# Fitting a minibinder to an NmrA-like protein

The surface covered here combines exposed β-strands, an adjoining loop and a helix near the start of the target, an NmrA-like family protein from Paenibacillaceae. The binder is a 90-residue miniprotein. All structures and binding effects below come from computation rather than laboratory measurement.

Target sequence: MIIVTGANGKLGRAVVEQLLDRVPAEQIGVSVRDPNQAQELQGRGVRVRRGDFDDAESLHRAFEGASQVLIVSAGIMGEAGIPHGIRQHQAAIDAAKQAGASQVLYTSHMGSSPTSPFAPMIHHAATEELLQASGMAFTSLRNGYYAASVLMLIG

Starting binder: GLPLNDDSLIIFTFKGGKAEIIALSGDATVVDYDIEFIREDDDDGDKIYRATVTVETDNGIKELTATITVDKNDNSIIEWDPDSYAALFQ

The starting design pairs its strand 6 with target residues Phe138 to Arg142, backbone to backbone. Each candidate mutates the running best, initially this design.

## Candidate 1

Problem: Consider I22F/I78S/Y85T. Does it raise, lower, or preserve predicted binding?

Solution: It lowers it sharply, and no reliable pose emerges. In the starting binder, Ile22 rests against target Leu19, Ile78 against target Thr139 and Leu141, and Tyr85 against target Gly144. Shrinking the latter two may remove needed packing, but the three effects cannot be separated.

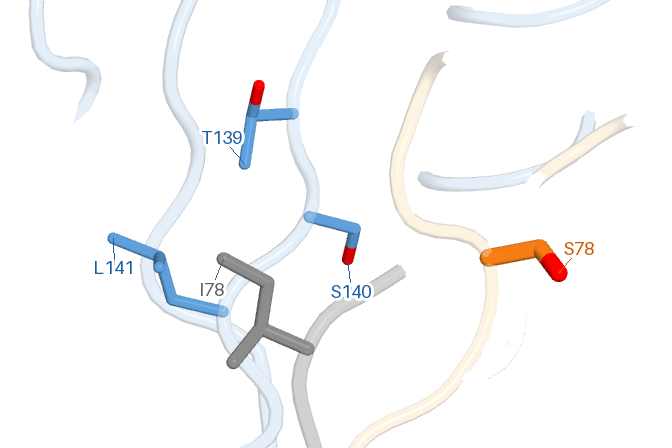
I78S overlaid on the earlier pose near target Thr139, Ser140 and Leu141, with the old side chain gray, the new one orange and target residues blue. The close-ups each come from a single predicted structure, whose polar contacts are dashed; the text follows the consensus of the predictions, so the two can differ.

## Candidate 2

Problem: Would D7F/W80F be preferred over the running best for engaging the target?

Solution: Yes, it is predicted to bind better and becomes the running best. The pose shifts. Loop position 7 leaves target Lys10 and grazes Asn143 to Tyr145. Position 80 trades a backbone hydrogen bond with target Arg142 for packing against Met110 and Asn143. Binder Asn5 and Phe89 also reach target Tyr146, so the benefit may be spread widely.

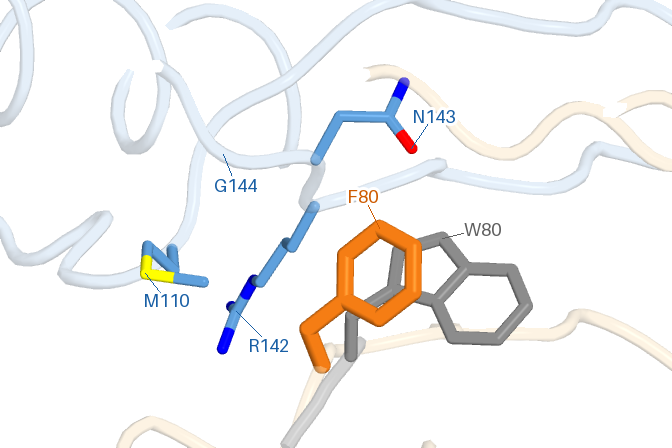
W80F with target Met110, Arg142, Asn143 and Gly144.

## Candidate 3

Problem: Is A86M tolerated without loss of predicted affinity?

Solution: No, predicted affinity falls. Neither alanine nor methionine at this helix position touches the target steadily. Binder Asn5 and Phe89 lose target Tyr146, though the contacts do not reveal why.

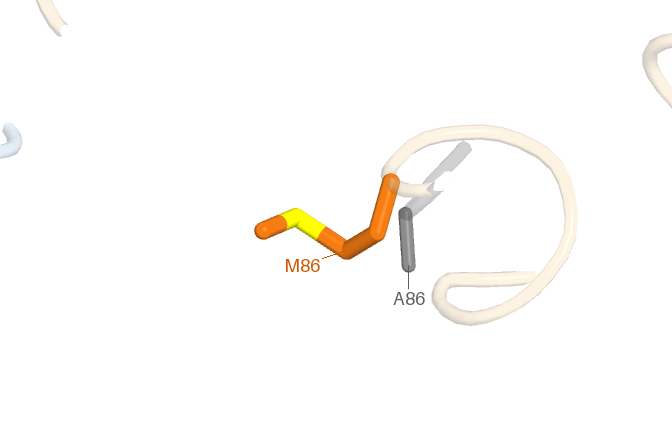
A86M, with no target residue close enough to draw.

## Candidate 4

Problem: Consider F7W/E20L. What happens to predicted binding?

Solution: It drops. In a shifted pose, binder Trp7 meets target Ala14, while strand position 20 exchanges a salt bridge to target Arg22 for packing on Leu141. Binder Glu79 loses its hold on target Met110, Gly111 and Arg142. The new greasy contacts apparently do not repay these losses.

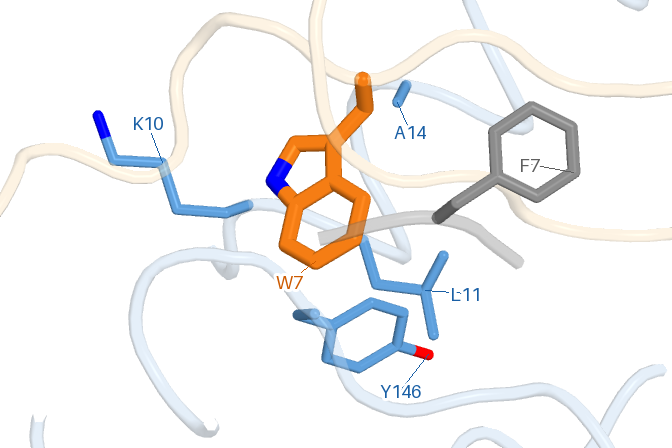
F7W near target Lys10, Leu11, Ala14 and Tyr146, with the old binder overlaid on the new pose.

## Candidate 5

Problem: Would S25V/P82M/A86M be preferred over the running best?

Solution: Yes, modelled binding improves, and all three mutations carry forward. None of these positions had a steady contact. Now, with the pose shifted, binder Val25 on strand 2 meets target Ala14 and Val15. In the binder's helix, Met82 reaches target Met110, Val150, Leu153 and Ile154, and Met86 reaches target Val150 and Leu151.

Flexible, nonpolar methionine suits such a hydrophobic patch. Since A86M alone was unfavorable, its usefulness seems to depend on the accompanying changes.

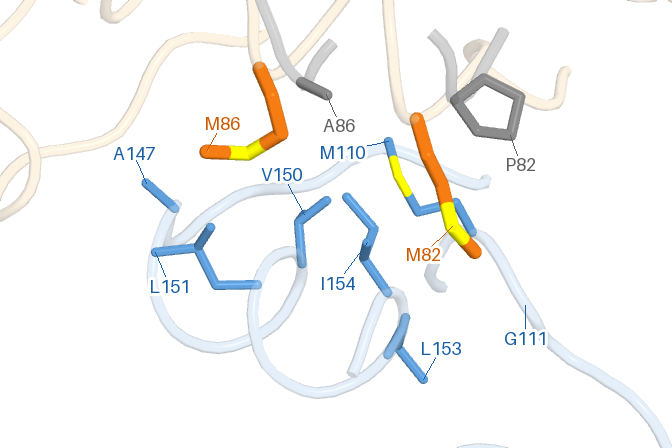
P82M/A86M with target Met110, Val150, Leu151, Leu153 and Ile154.

## Candidate 6

Problem: Is I78S/E79Y/Y85Q tolerated without loss of predicted affinity?

Solution: No, the predicted loss is large, with no dependable pose. Besides shrinking binder Ile78, this removes Glu79, which forms a salt bridge with target Arg142 and a hydrogen bond to the Gly111 backbone. It also removes binder Tyr85, which lies against target Met110, Gly144 and Val150. Any of these could matter.

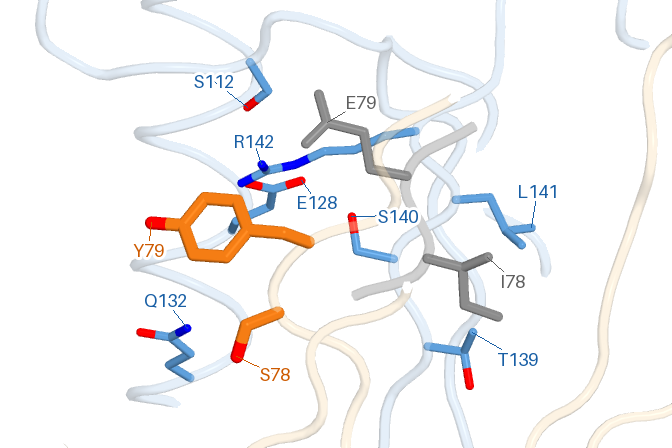
E79Y/I78S overlaid on the earlier pose near target Thr139, Leu141 and Arg142.

## Candidate 7

Problem: Consider D6L/A23T/Y85F. Does predicted binding rise, fall, or hold?

Solution: It falls steeply. Binder positions 6 and 23 only skim the target before and after. Phe85 still meets target Met110 and Gly144, but loses Val150 and the hydrogen bond to the Tyr145 backbone, suggesting that tyrosine's hydroxyl matters. Binder Phe7 also loses target Leu11, Ala14 and Tyr145, so the cause remains uncertain.

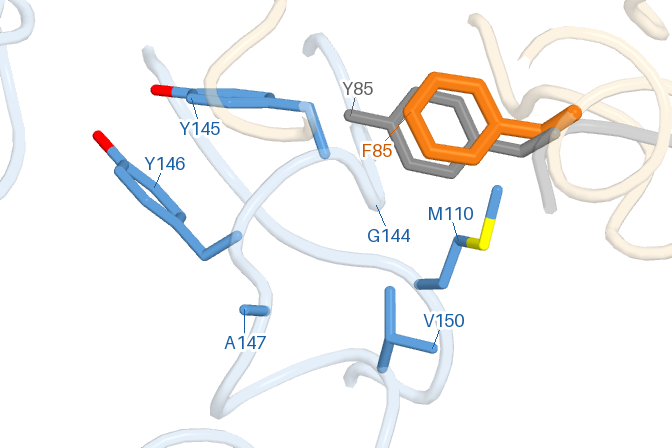
Y85F with target Met110, Gly144, Tyr145 and Val150.

## Candidate 8

Problem: Would G26F/E79N be preferred over the running best?

Solution: No, the running best is predicted to bind far better, and the variant cannot be placed reliably. Binder Asn79 lacks the charge to pair with target Arg142. Binder Gly26 had no steady contact, but replacing a loop glycine could strain the backbone.

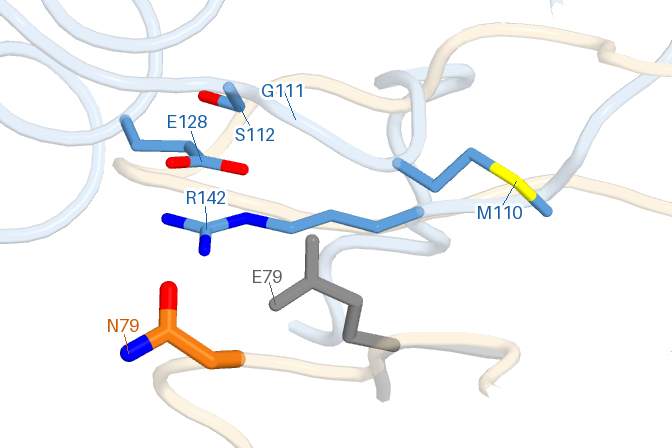
E79N overlaid on the earlier pose near target Met110, Gly111 and Arg142.

## Candidate 9

Problem: Is S8V/L9F tolerated without loss of predicted affinity?

Solution: Yes, predicted affinity even improves, making this the running best. On strand 1, binder Leu9 touched target Asn143 and Tyr145, whereas Phe9 spans Leu11, Thr107, Leu141 and Asn143. The larger ring plausibly fills this partly hydrophobic site better. Position 8 stays peripheral, though its contribution is not isolated. Binder Asp6 also gains a backbone hydrogen bond with target Ala147.

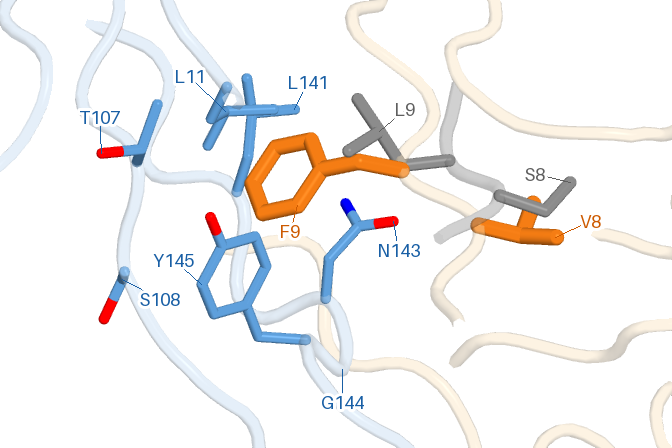
L9F/S8V with target Leu11, Thr107, Leu141 and Asn143.

## Candidate 10

Problem: Consider P3Q/I78T/F89R. How does predicted binding respond?

Solution: It declines greatly, leaving no trustworthy pose. Binder Pro3 brushed target Ala147, and Phe89 rested on it. Arginine brings charge to that nonpolar contact, while Thr78 keeps isoleucine's branching but offers target Thr139 less hydrocarbon. Both are plausible costs.

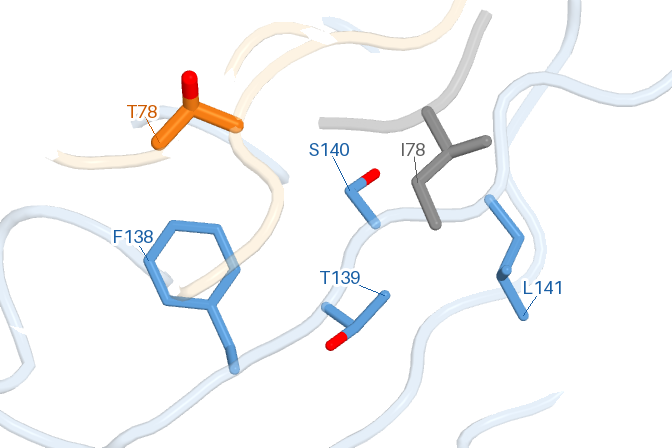
I78T overlaid on the earlier pose near target Phe138 to Leu141.

## Candidate 11

Problem: Would A23V/I78T/E79Y be preferred over the running best?

Solution: No, modelled binding is much weaker and the pose is unresolved. Valine adds bulk where binder Ala23 meets target Gln18. The other mutations alter neighbors in the paired strand, and Tyr79 cannot replace the salt bridge to target Arg142.

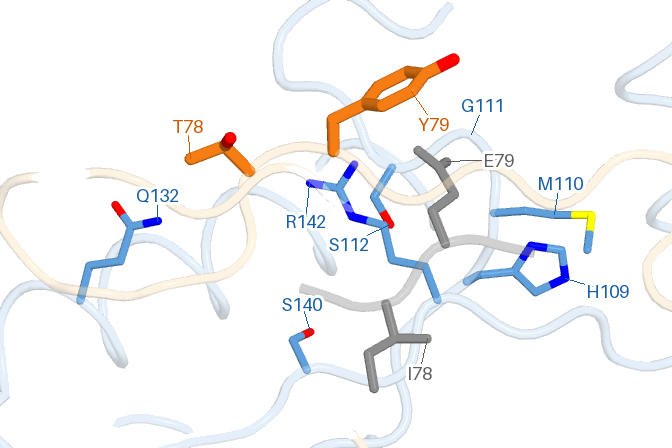
E79Y/I78T overlaid on the earlier pose near target Met110, Ser140 and Arg142.

## Candidate 12

Problem: Is F7L/I78M/Y85R tolerated without loss of predicted affinity?

Solution: No, predicted affinity plunges, with no convincing pose. Two rings disappear: binder Tyr85 and Phe7, which by now lies against target Lys10, Leu11, Tyr145 and Tyr146. Met78 is hydrophobic but lacks the β-branching that favors strands, so shape may matter there too.

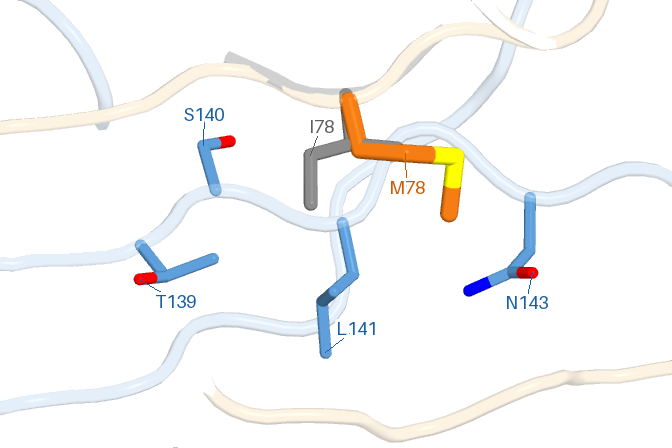
I78M with target Thr139, Ser140, Leu141 and Asn143.

## Candidate 13

Problem: Consider F9L/T13L/E79D. Does it raise, lower, or preserve predicted binding?

Solution: It lowers it markedly, and the pose is uncertain. Binder position 9 gives up its ring, and leucine replaces Thr13 beside target Gln103 and Leu105. Binder Asp79 keeps the charge but is shorter, perhaps too short to bridge target Gly111 and Arg142.

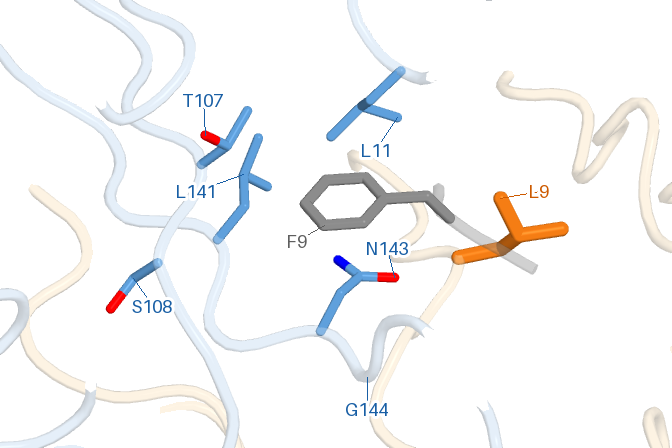
F9L overlaid on the earlier pose near target Leu11, Thr107, Leu141 and Asn143.

## Candidate 14

Problem: Would F12I be preferred over the running best?

Solution: No, the running best is predicted to bind better. Either residue on strand 1 only grazes target Leu105, Thr139 and Leu141. Binder Thr13 loses target Leu105 and binder Asn75 loses target Ala137, despite gains elsewhere. Phe12 may therefore act indirectly, by supporting the binder's shape.

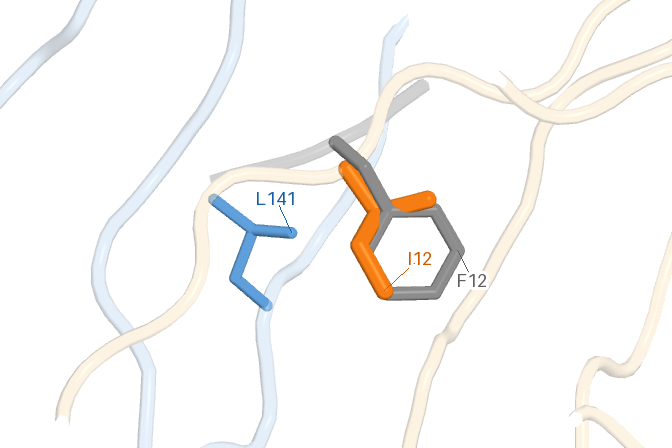
F12I with target Leu141.

## Candidate 15

Problem: Is D6E/Y85W tolerated without loss of predicted affinity?

Solution: No, much predicted affinity is lost, and no clear pose remains. Binder Asp6 bonded to target Ala147 through its backbone, which glutamate could also do. Trp85 is the likelier cause, being bulkier than tyrosine and lacking a hydroxyl for the target's Tyr145 backbone.

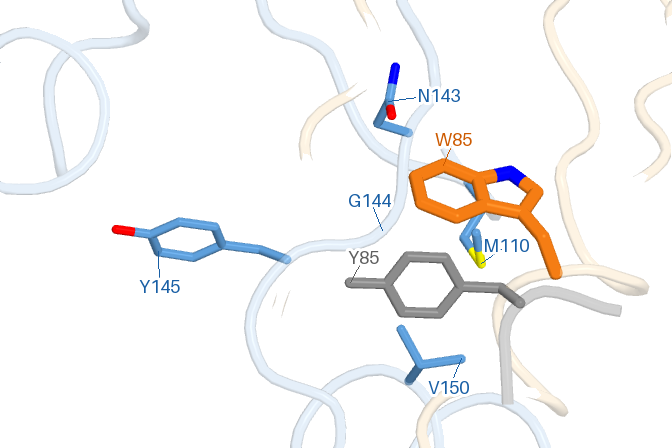
Y85W overlaid on the earlier pose near target Met110, Gly144, Tyr145 and Val150.

## Candidate 16

Problem: Consider S76L/I78N/E79N. What happens to predicted binding?

Solution: It weakens drastically, without a credible pose. Binder Leu76 cannot make serine's side-chain hydrogen bond to target Thr139, Asn78 makes a nonpolar contact polar, and Asn79 removes the charge facing target Arg142. Together they may unsettle the strand pairing.

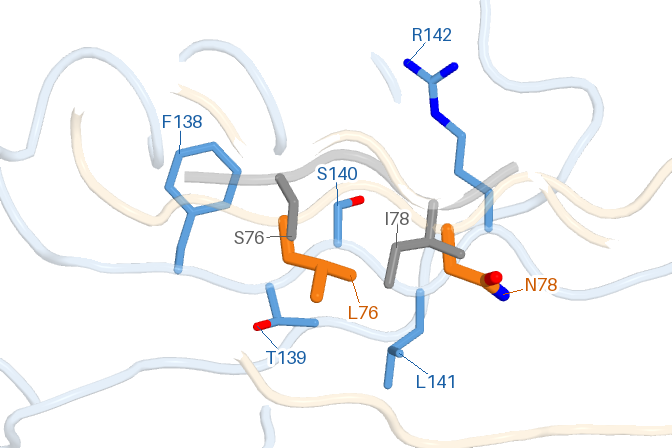
I78N/S76L overlaid on the earlier pose near target Phe138 to Arg142.

## Candidate 17

Problem: Would L24V be preferred over the running best?

Solution: Yes, it is predicted to bind better and is kept. Both residues make only glancing contact with target Gln18, so the contacts do not explain the gain. Valine's preference for β-strands might steady the binder's strand 2.

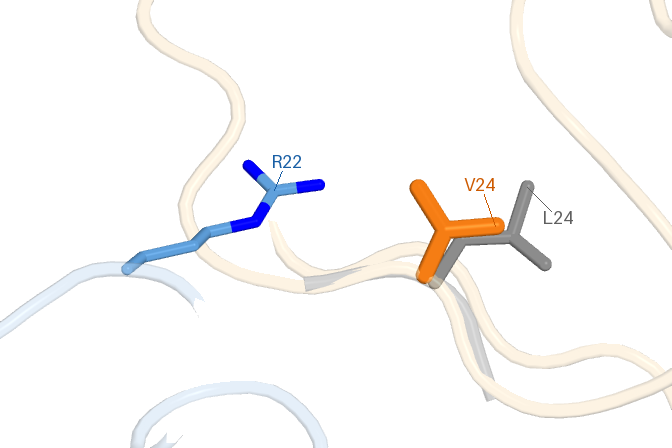
L24V with target Arg22.

## What this target wants from a binder

The best design overall carries D7F/S8V/L9F/L24V/S25V/W80F/P82M/A86M and is predicted to bind far better than the start, with a confidently modelled interface.

Final binder: GLPLNDFVFIIFTFKGGKAEIIAVVGDATVVDYDIEFIREDDDDGDKIYRATVTVETDNGIKELTATITVDKNDNSIIEFDMDSYMALFQ

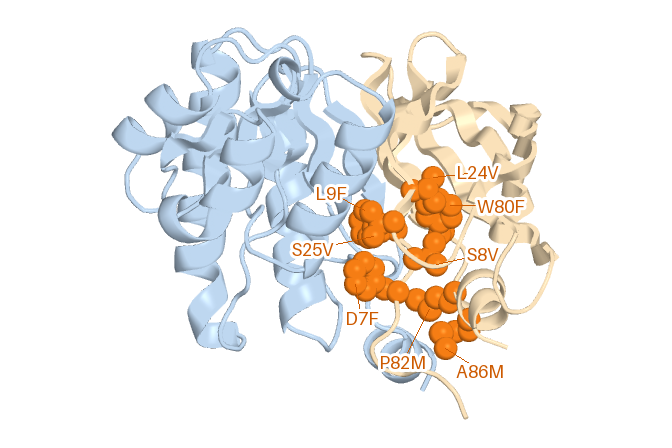
The final complex, with the target pale blue, the binder pale orange and side chains that differ from the start as orange spheres.

The predictions favor a strand, binder residues 76 to 80, paired with target Phe138 to Arg142. It carries branched, nonpolar Ile78 against target Thr139 and long, acidic Glu79 reaching target Gly111 and Arg142. Nearby, binder Tyr85 supplies both a ring for packing and a hydrogen bond to the target's Tyr145 backbone.

Around this core, they favor hydrophobic coverage: binder Phe7 and Phe9 around target Leu11, binder Phe80 against target Asn143, binder Val25 against target Ala14 and Val15, and binder Met82 and Met86 on the target helix bearing Val150 and Leu151. Away from close contact, the binder does better with Phe12 and Val24.

They disfavor replacing binder Ile78, Glu79 or Tyr85. Every candidate that does so fares far worse, although each also carries other mutations. They also caution against adding a hydrophobic side chain where the pose gives it nothing to touch.